A cysteine flanked by a phenylalanine and a leucine marks the binding site on this target, a bacterial MPN domain-containing protein. It belongs to a largely nonpolar patch formed by two helices, with charged side chains and loops around the rim.

Target sequence: MSYLENVEQVSIELTEGNSNEGKKKQTVITTYSLKIVKESSGKYDVSKKVSKPADAADIFRQVLDMEYLAEEVLAMATLDIKNKVIGIFEVSRGSLNSSIVHPREIFKRACLQNAASILLAHNHPSGDPAPSKEDINITGRLKECGKLLGIELLDHIILGENSRFVSLKEKGLL

The starting design is an 81-residue helical minibinder: GGLAERLARIAEAIERQVDNPEEPGGEDKILDALESEDVLEAFANLAENKRRGKPDDPEAQEQADRLERLVARARERRRRQ

Computed backbone of the complex, before any changes:
Amino acid sequence: MSYLENVEQVSIELTEGNSNEGKKKQTVITTYSLKIVKESSGKYDVSKKVSKPADAADIFRQVLDMEYLAEEVLAMATLDIKNKVIGIFEVSRGSLNSSIVHPREIFKRACLQNAASILLAHNHPSGDPAPSKEDINITGRLKECGKLLGIELLDHIILGENSRFVSLKEKGLL
Amino acid sequence: GGLAERLARIAEAIERQVDNPEEPGGEDKILDALESEDVLEAFANLAENKRRGKPDDPEAQEQADRLERLVARARERRRRQ
């Protein structure tokens, strides 16, 4: 399922080449359908515009319930030019490392949504949001890819327990 | 295949350039991956969004400049083919 206020926009972007939208163009099927299979629509008590790291943390925490997950999950939010969320995606599951995190999967989705920038988040099931060396290295790689593509990585949020989080941007690690 | 596959190839070319900055021809491979007009229009629109959405932000303007140069170079290569 698509989320919130971005559902109609994304659907139009993906299907408007066909007014009957009958077969859903299934281009959605390879990338967008996997994330949209969580077809929920709901109103969340969070800001759609991301102005600060706490806004990003709130969105990931409430929309994806990330602080309660038993394994590490990397997620992405795509943003328009005004820093309003277009969509939210689970990118990968499992301990974060460079062999699992693929810039092509991140930026392919960002491009399909016409994103101007992206946010990343992942959880630490341990409850401790302190970044690992691998977290920092992966973030640096993705930042450089974003620079070349013109889709800025604004921040990487690490979610811990009790609503704690670390912003790599605030730590000077982005 | 389609648009998603073409975008994946661009992202792969970008990844290779980031991972191998010393290798010659990395930007040429990015330009080769910008192979269709629908992809080029998507990047041109992104550049326009940055110019119009953040007109006083020097970083956004630099990003728009970079995207416009890539699109122009890719279109020129396609005209020669």

The binder's first helix lays Leu3, Leu7, Ala11, Ile14 and Val18 across the patch, from the target's Leu112 and Cys111 to its Cys145 and Leu148, while Glu15 and Asp19 form salt bridges with the target's Arg141. The third helix adds Phe43 and Lys50. Every structure and outcome here comes from prediction, with no experiment behind it. Each step is compared with the reference, the best design so far, and substitutions are always in the binder.

We begin with Ile14Met/Glu59Asp. Ile14 rests on the target's Cys145, Leu148 and Leu149, and Glu59 lies near the like-charged Glu152. The variant ranks lower, and the model cannot place it reliably. Flexible methionine may fill the hydrophobic spot less snugly than isoleucine, though the shortened acid could also contribute.

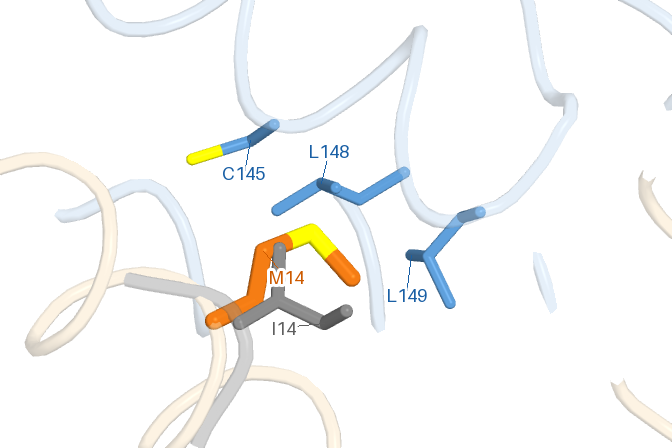
Ile14Met beside the target's Cys145, Leu148 and Leu149, with the old side chain gray, the new one orange and target residues blue. These views use one predicted model apiece and draw its polar contacts as dashes; the text goes by what most predictions agree on, which may be fewer bonds.

In Leu7Ile/Gln63Lys, the outgoing leucine covers the target's Cys111 and Leu112, while the glutamine only grazes Gly150 and Glu152. The predicted effect is strongly negative, with no dependable binding geometry. Isoleucine branches closer to the backbone, which may spoil the fit, but the added charge is an equally untested suspect.

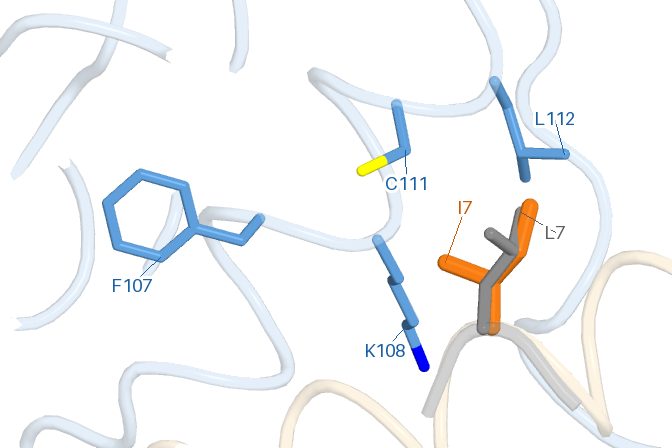
Leu7Ile with the target's Phe107, Lys108, Cys111 and Leu112.

Leu46Phe/Lys54Gln alters a leucine that brushes the target's Ala115, Ala116 and Leu149 to Ile151, and a loop lysine lying against Ile81. It underperforms badly in silico, and its placement is uncertain. Light contact need not mean spare room, and an aromatic ring may be too large here.

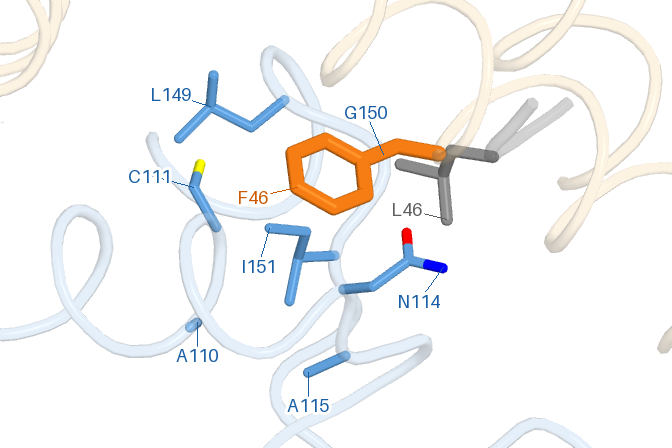
Leu46Phe near the target's Cys111, Asn114, Ala115 and Leu149 to Ile151.

Leu46Glu/Gly53Ala changes the same leucine, along with a glycine at the fringe of the target's Ile81. This ranks far lower and yields no trustworthy complex. A carboxylate among nonpolar side chains and backbone carbonyls would probably lose water without gaining a good partner.

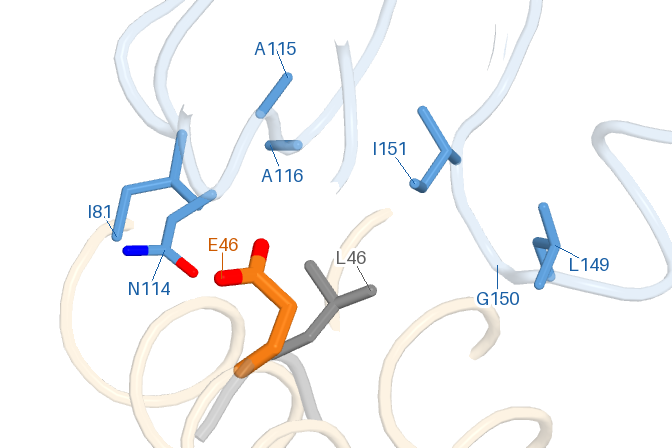
Leu46Glu among the target's Ile81, Asn114 to Ala116 and Leu149 to Ile151.

Leu46Asp/Glu59Val puts a shorter acid in place of that lightly touching leucine and removes the charge near the target's Glu152. The modelled interface deteriorates sharply, leaving the binder without a settled position. Any relief of repulsion is evidently insufficient, and the two acid variants together suggest that position 46 prefers a nonpolar residue.

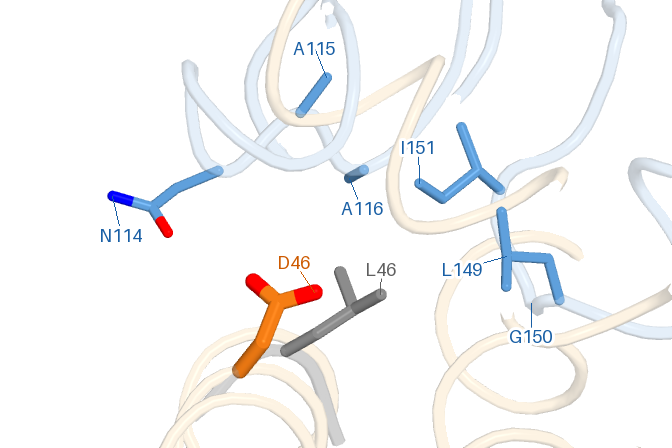
Leu46Asp, overlaid on the reference pose, with the target's Asn114 to Ala116 and Leu149 to Ile151.

Next is Glu12Pro/Lys50Arg. Glu12 leans on the target's Arg104, and Lys50 lies against Gly150, hydrogen-bonding to its backbone and that of Ala116. The predicted effect is heavily negative, and no reliable arrangement emerges. Proline lacks the amide hydrogen a helix needs and could distort the main binding helix, so we learn little about the arginine.

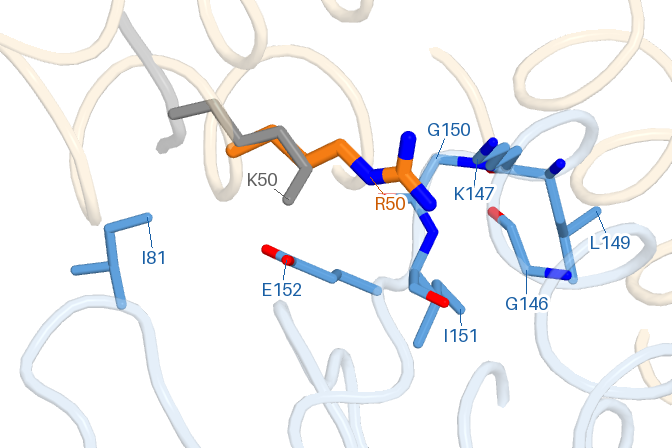
Lys50Arg, superimposed on the reference pose, near the target's Ile81 and Leu149 to Glu152.

Glu15Pro/Phe43Tyr replaces a glutamate that touches the target's Pro103 and pairs with Arg141, and a phenylalanine seated on Cys111 and Leu149. The variant falls far down the ranking and cannot be positioned with confidence. Proline removes the charge and probably strains the helix, while tyrosine may push a hydroxyl into nonpolar surroundings.

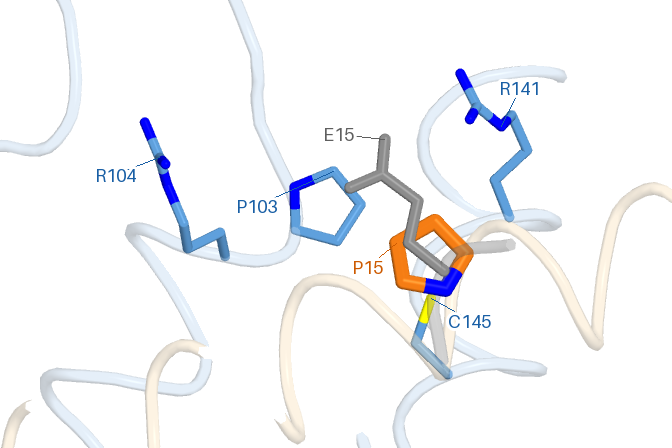
Glu15Pro with the target's Pro103, Arg104, Arg141 and Cys145.

Leu46Phe/Arg66Val revisits the leucine by the target's Gly150 and changes an arginine that skims Lys147 and Leu148. It underperforms by a wide margin in silico, again without a credible complex. Phenylalanine has now fared poorly with two different partners, which strengthens the case for crowding at position 46 without proving it.

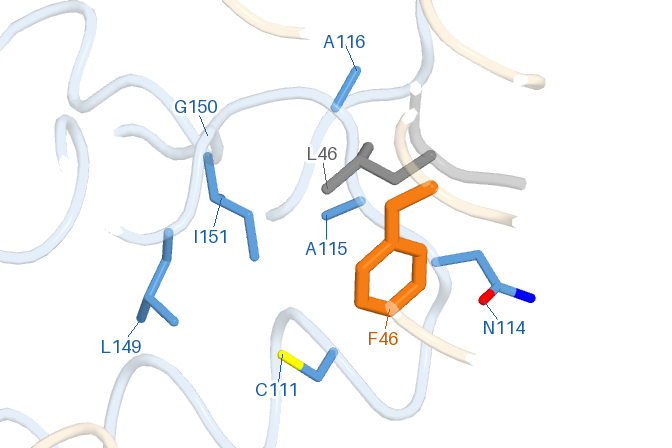
Leu46Phe against the target's Cys111, Asn114 to Ala116 and Leu149 to Ile151.

With Glu15Asn/Phe43Leu, the binder gives up the acid paired with the target's Arg141 and the ring on Cys111 and Leu149. The modelled interface deteriorates greatly, and the binding mode is unresolved. Asparagine cannot form a salt bridge and leucine covers less surface than phenylalanine, so either or both may be responsible.

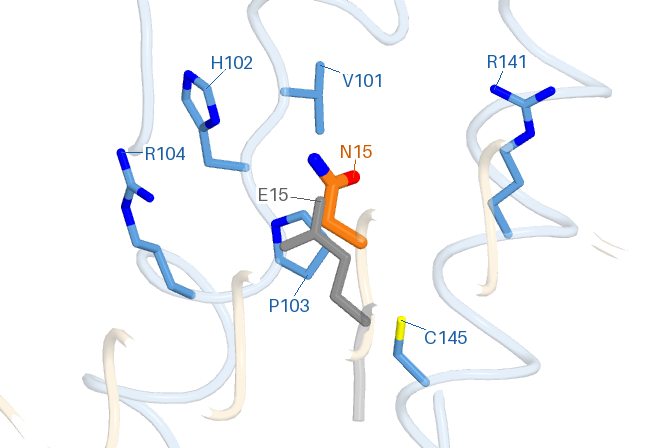
Glu15Asn near the target's Val101 to Arg104, Arg141 and Cys145.

Glu15Gln/Lys54Arg changes the same salt-bridging glutamate and the lysine on the target's Ile81. The predicted effect is positive, and this becomes the reference. Gln15 stays on Pro103 but loses the salt bridge. Arg54 keeps the packing on Ile81 and adds hydrogen bonds to that residue's backbone and to Asn83. Its guanidinium group suits a loop offering several acceptors and is the likelier source of the gain, although the substitutions are not tested apart.

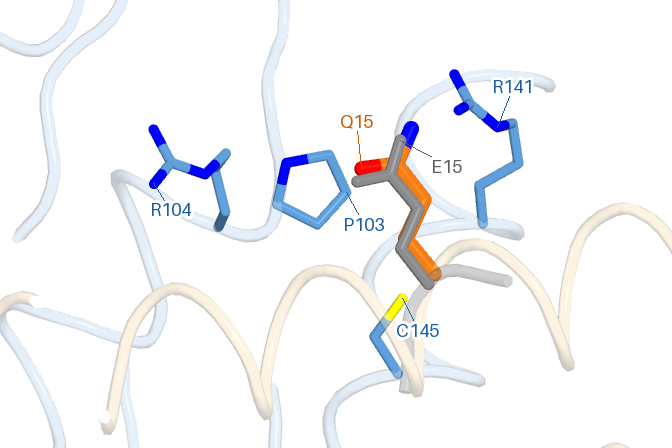
Glu15Gln with the target's Pro103, Arg104, Arg141 and Cys145.

Gln15Glu/Ala42Val follows, where the glutamine rests on the target's Pro103 and the alanine has no consistent contact. The variant strongly outperforms the reference in silico and replaces it. Glu15 recovers the salt bridge to Arg141, and Val42 just reaches Cys111. The binder's Leu46 settles onto Gly150, its Lys50 loses the bond to Ala116, and its Glu59 is no longer close to Glu152. Restored charge pairing on top of Arg54 is a plausible explanation, though valine may help by adjusting how the third helix sits.

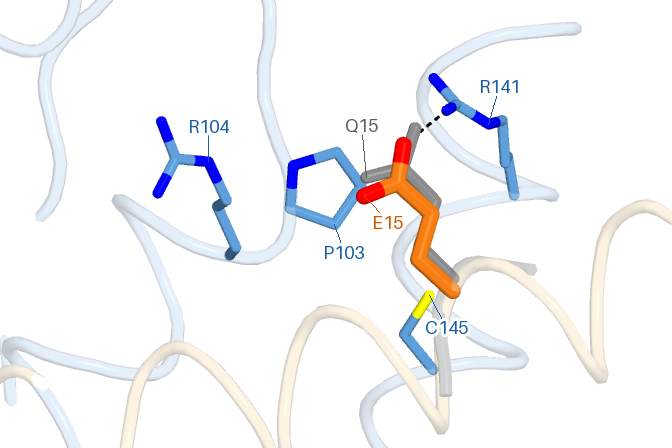
Gln15Glu with the target's Pro103, Arg104, Arg141 and Cys145.

In Ala4Asp/Gln17Leu, the alanine touches the target's Lys108 and the glutamine touches Leu148. The ranking is essentially unchanged, so the reference stays. Both new side chains keep those partners, and Asp4 forms no salt bridge with the lysine. These positions may be too exposed for matching chemistry to matter much, unless the two effects cancel.

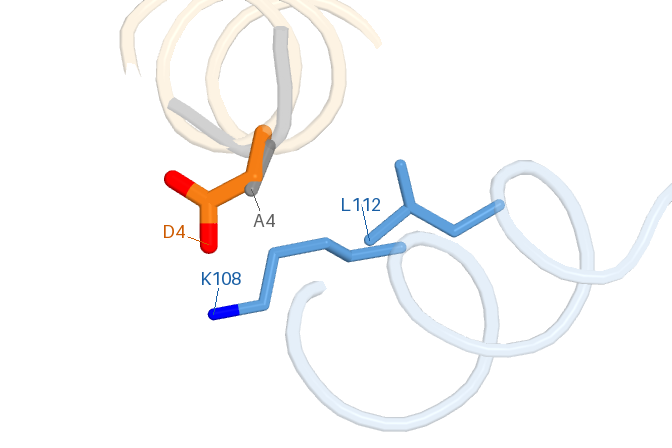
Ala4Asp beside the target's Lys108 and Leu112.

Ile14Pro/Phe43Thr changes two residues that meet on the target's Leu149, the isoleucine also covering Cys145 and Leu148 and the phenylalanine Cys111. It ranks much lower, with no convincing placement. Both replacements remove hydrophobic bulk from the centre of the interface, and proline probably disturbs the helix as well.

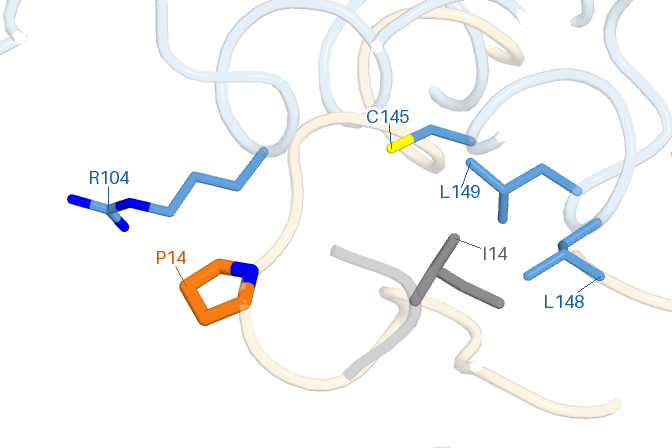
Ile14Pro, overlaid on the reference pose, with the target's Arg104, Cys145, Leu148 and Leu149.

Val18Leu/Phe43Leu enlarges the valine lying on the target's Glu144 and Cys145 and shrinks the ring over Cys111 and Leu149. The predicted effect is severely negative, and the model finds no firm orientation. Leucine may crowd position 18. Still, tyrosine, threonine and leucine at position 43 have all accompanied large losses, suggesting that the size and nonpolar character of phenylalanine both count.

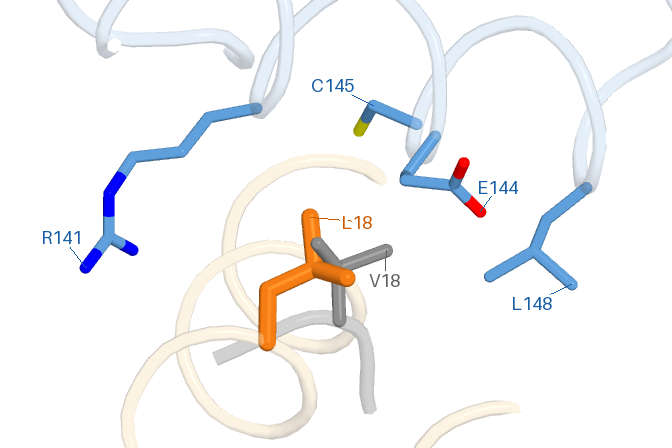
Val18Leu among the target's Arg141, Glu144, Cys145 and Leu148.

Ala11Val/Gln17His concerns an alanine against the target's Arg104 and the glutamine on Leu148. The modelled interface improves, and both substitutions are carried forward. Val11 keeps Arg104 and extends to Pro103, Phe107 and Leu149, whereas His17 only brushes Leu148. The binder's Glu15 now packs against Arg141 as well as pairing with it, and its Ala8 leaves Lys108. Valine seems to fill a hollow that alanine left partly empty, though a contribution from histidine cannot be excluded.

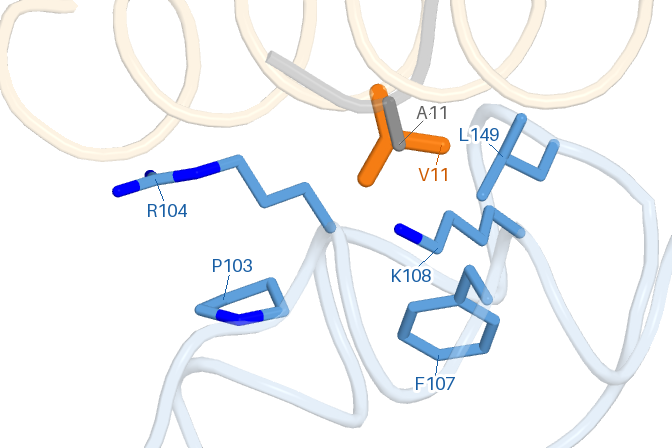
Ala11Val with the target's Pro103, Arg104, Phe107, Lys108 and Leu149.

For Ala60Val/Leu67Gln, the alanine has no regular partner, and the leucine by now only skims the target's Leu149 and Gly150. The predicted effect is neutral, and the pair is not kept. Gln67 lies on Gly150 and hydrogen-bonds to the backbone there and at Leu149, while Val60 grazes Ile81. Elsewhere the binder's Val42, Leu46 and Lys50 gain packing on Cys111, Asn114 and Ala116 respectively, but Val11 loses Leu149 and Leu46 loses Gly150. The gains and losses may simply balance.

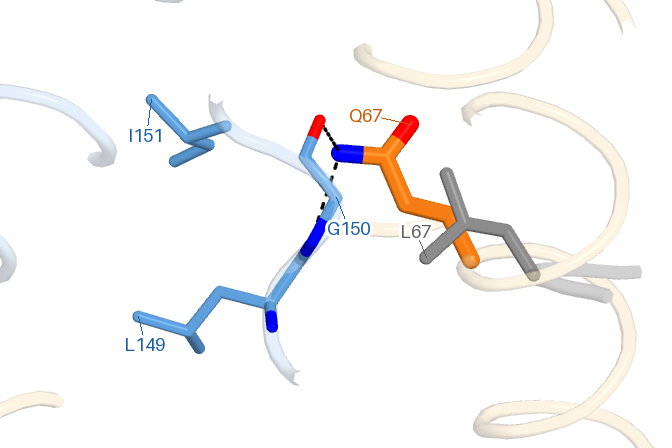
Leu67Gln beside the target's Leu149, Gly150 and Ile151.

Val18Pro/Leu46Ile replaces the valine on the target's Glu144 and Cys145 and the leucine on Gly150 and Ile151. The variant underperforms in silico. Pro18 makes no lasting contact, the binder's Ile14 slips off Cys145 and Leu149, and Glu15 stops packing on Arg141. Meanwhile Ile46 adds Leu149, Val42 packs on Cys111, and the binder's Asn49 hydrogen-bonds to Asn114. Because the losses cluster on the first helix, proline is the more likely cause.

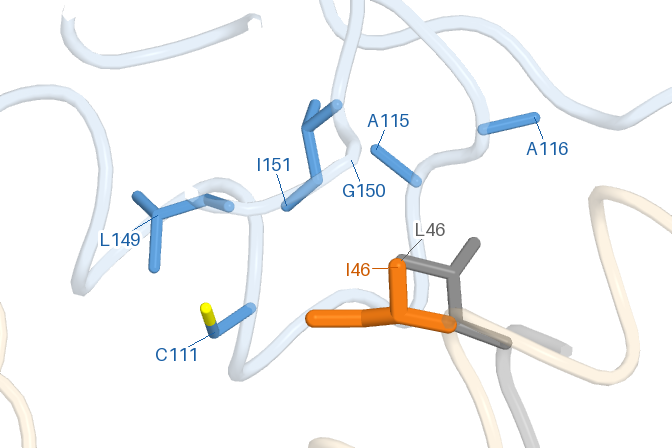
Leu46Ile with the target's Cys111, Ala115, Ala116 and Leu149 to Ile151.

Leu7Ile/Ile14Phe changes the leucine on the target's Cys111 and Leu112 and the isoleucine on Cys145, Leu148 and Leu149. It ranks far below the reference. Ile7 keeps its partners and adds Lys108, but Phe14 loses Cys145. On the binder's third helix, Phe43 leaves Cys111, Leu46 leaves Gly150 and Lys50 loses its backbone bond there, although Asn49 gains bonds to Asn114 and packing on Ala116. The larger ring may wedge the binder out of position. Isoleucine at position 7 has also appeared in an earlier large loss, however, so the blame remains shared.

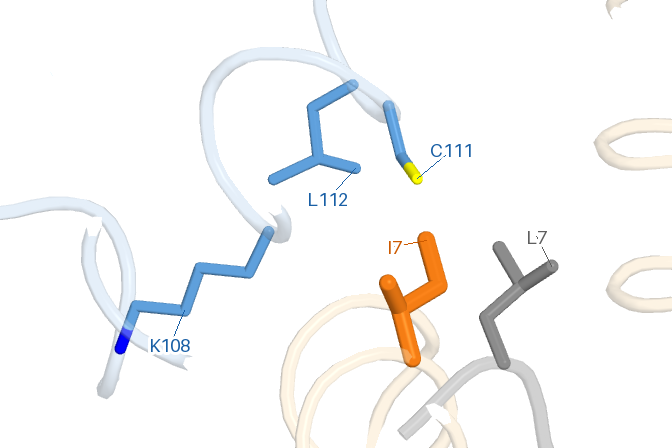
Leu7Ile with the target's Lys108, Cys111 and Leu112.

The best design overall carries Ala11Val/Gln17His/Ala42Val/Lys54Arg. It ranks far above the start, and its interface is predicted with confidence.

Final sequence: GGLAERLARIVEAIERHVDNPEEPGGEDKILDALESEDVLEVFANLAENKRRGRPDDPEAQEQADRLERLVARARERRRRQ

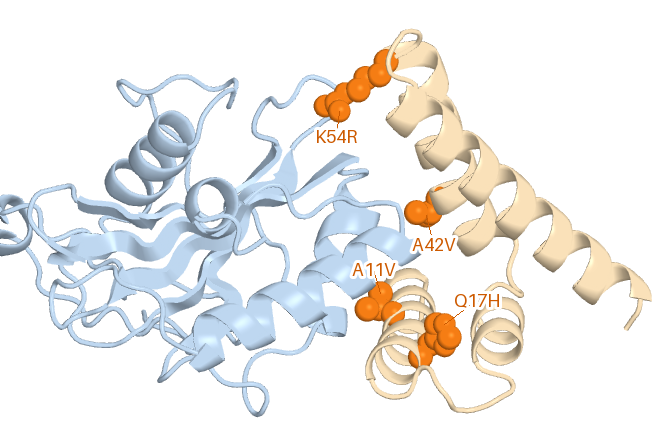
The final complex, with the target pale blue, the binder pale orange and the side chains that differ from the start as orange spheres.

For this target, the predictions favor closely fitted hydrophobic side chains at the centre, bearing in mind that every substitution was tested in a pair. On the binder's first helix, that means leucines at 3 and 7 over the target's Leu112 and Cys111, valine at 11 between Pro103, Phe107 and Leu149, isoleucine at 14 on Cys145, Leu148 and Leu149, and valine at 18 by Glu144 and Cys145. The third helix does best with phenylalanine at 43 over Cys111 and Leu149 and a medium aliphatic residue at 46 against Gly150 and Ile151.

At the rim, the models favor acids at binder positions 15 and 19 facing Arg141, lysine at 50 bonding to the Gly150 backbone, and arginine at 54 reaching Ile81 and Asn83. Positions 4, 17, 60 and 67 look more permissive. The predictions argue against proline in the first helix, acids at 46, aromatic rings at 14 or 46, and smaller or more polar residues at 43.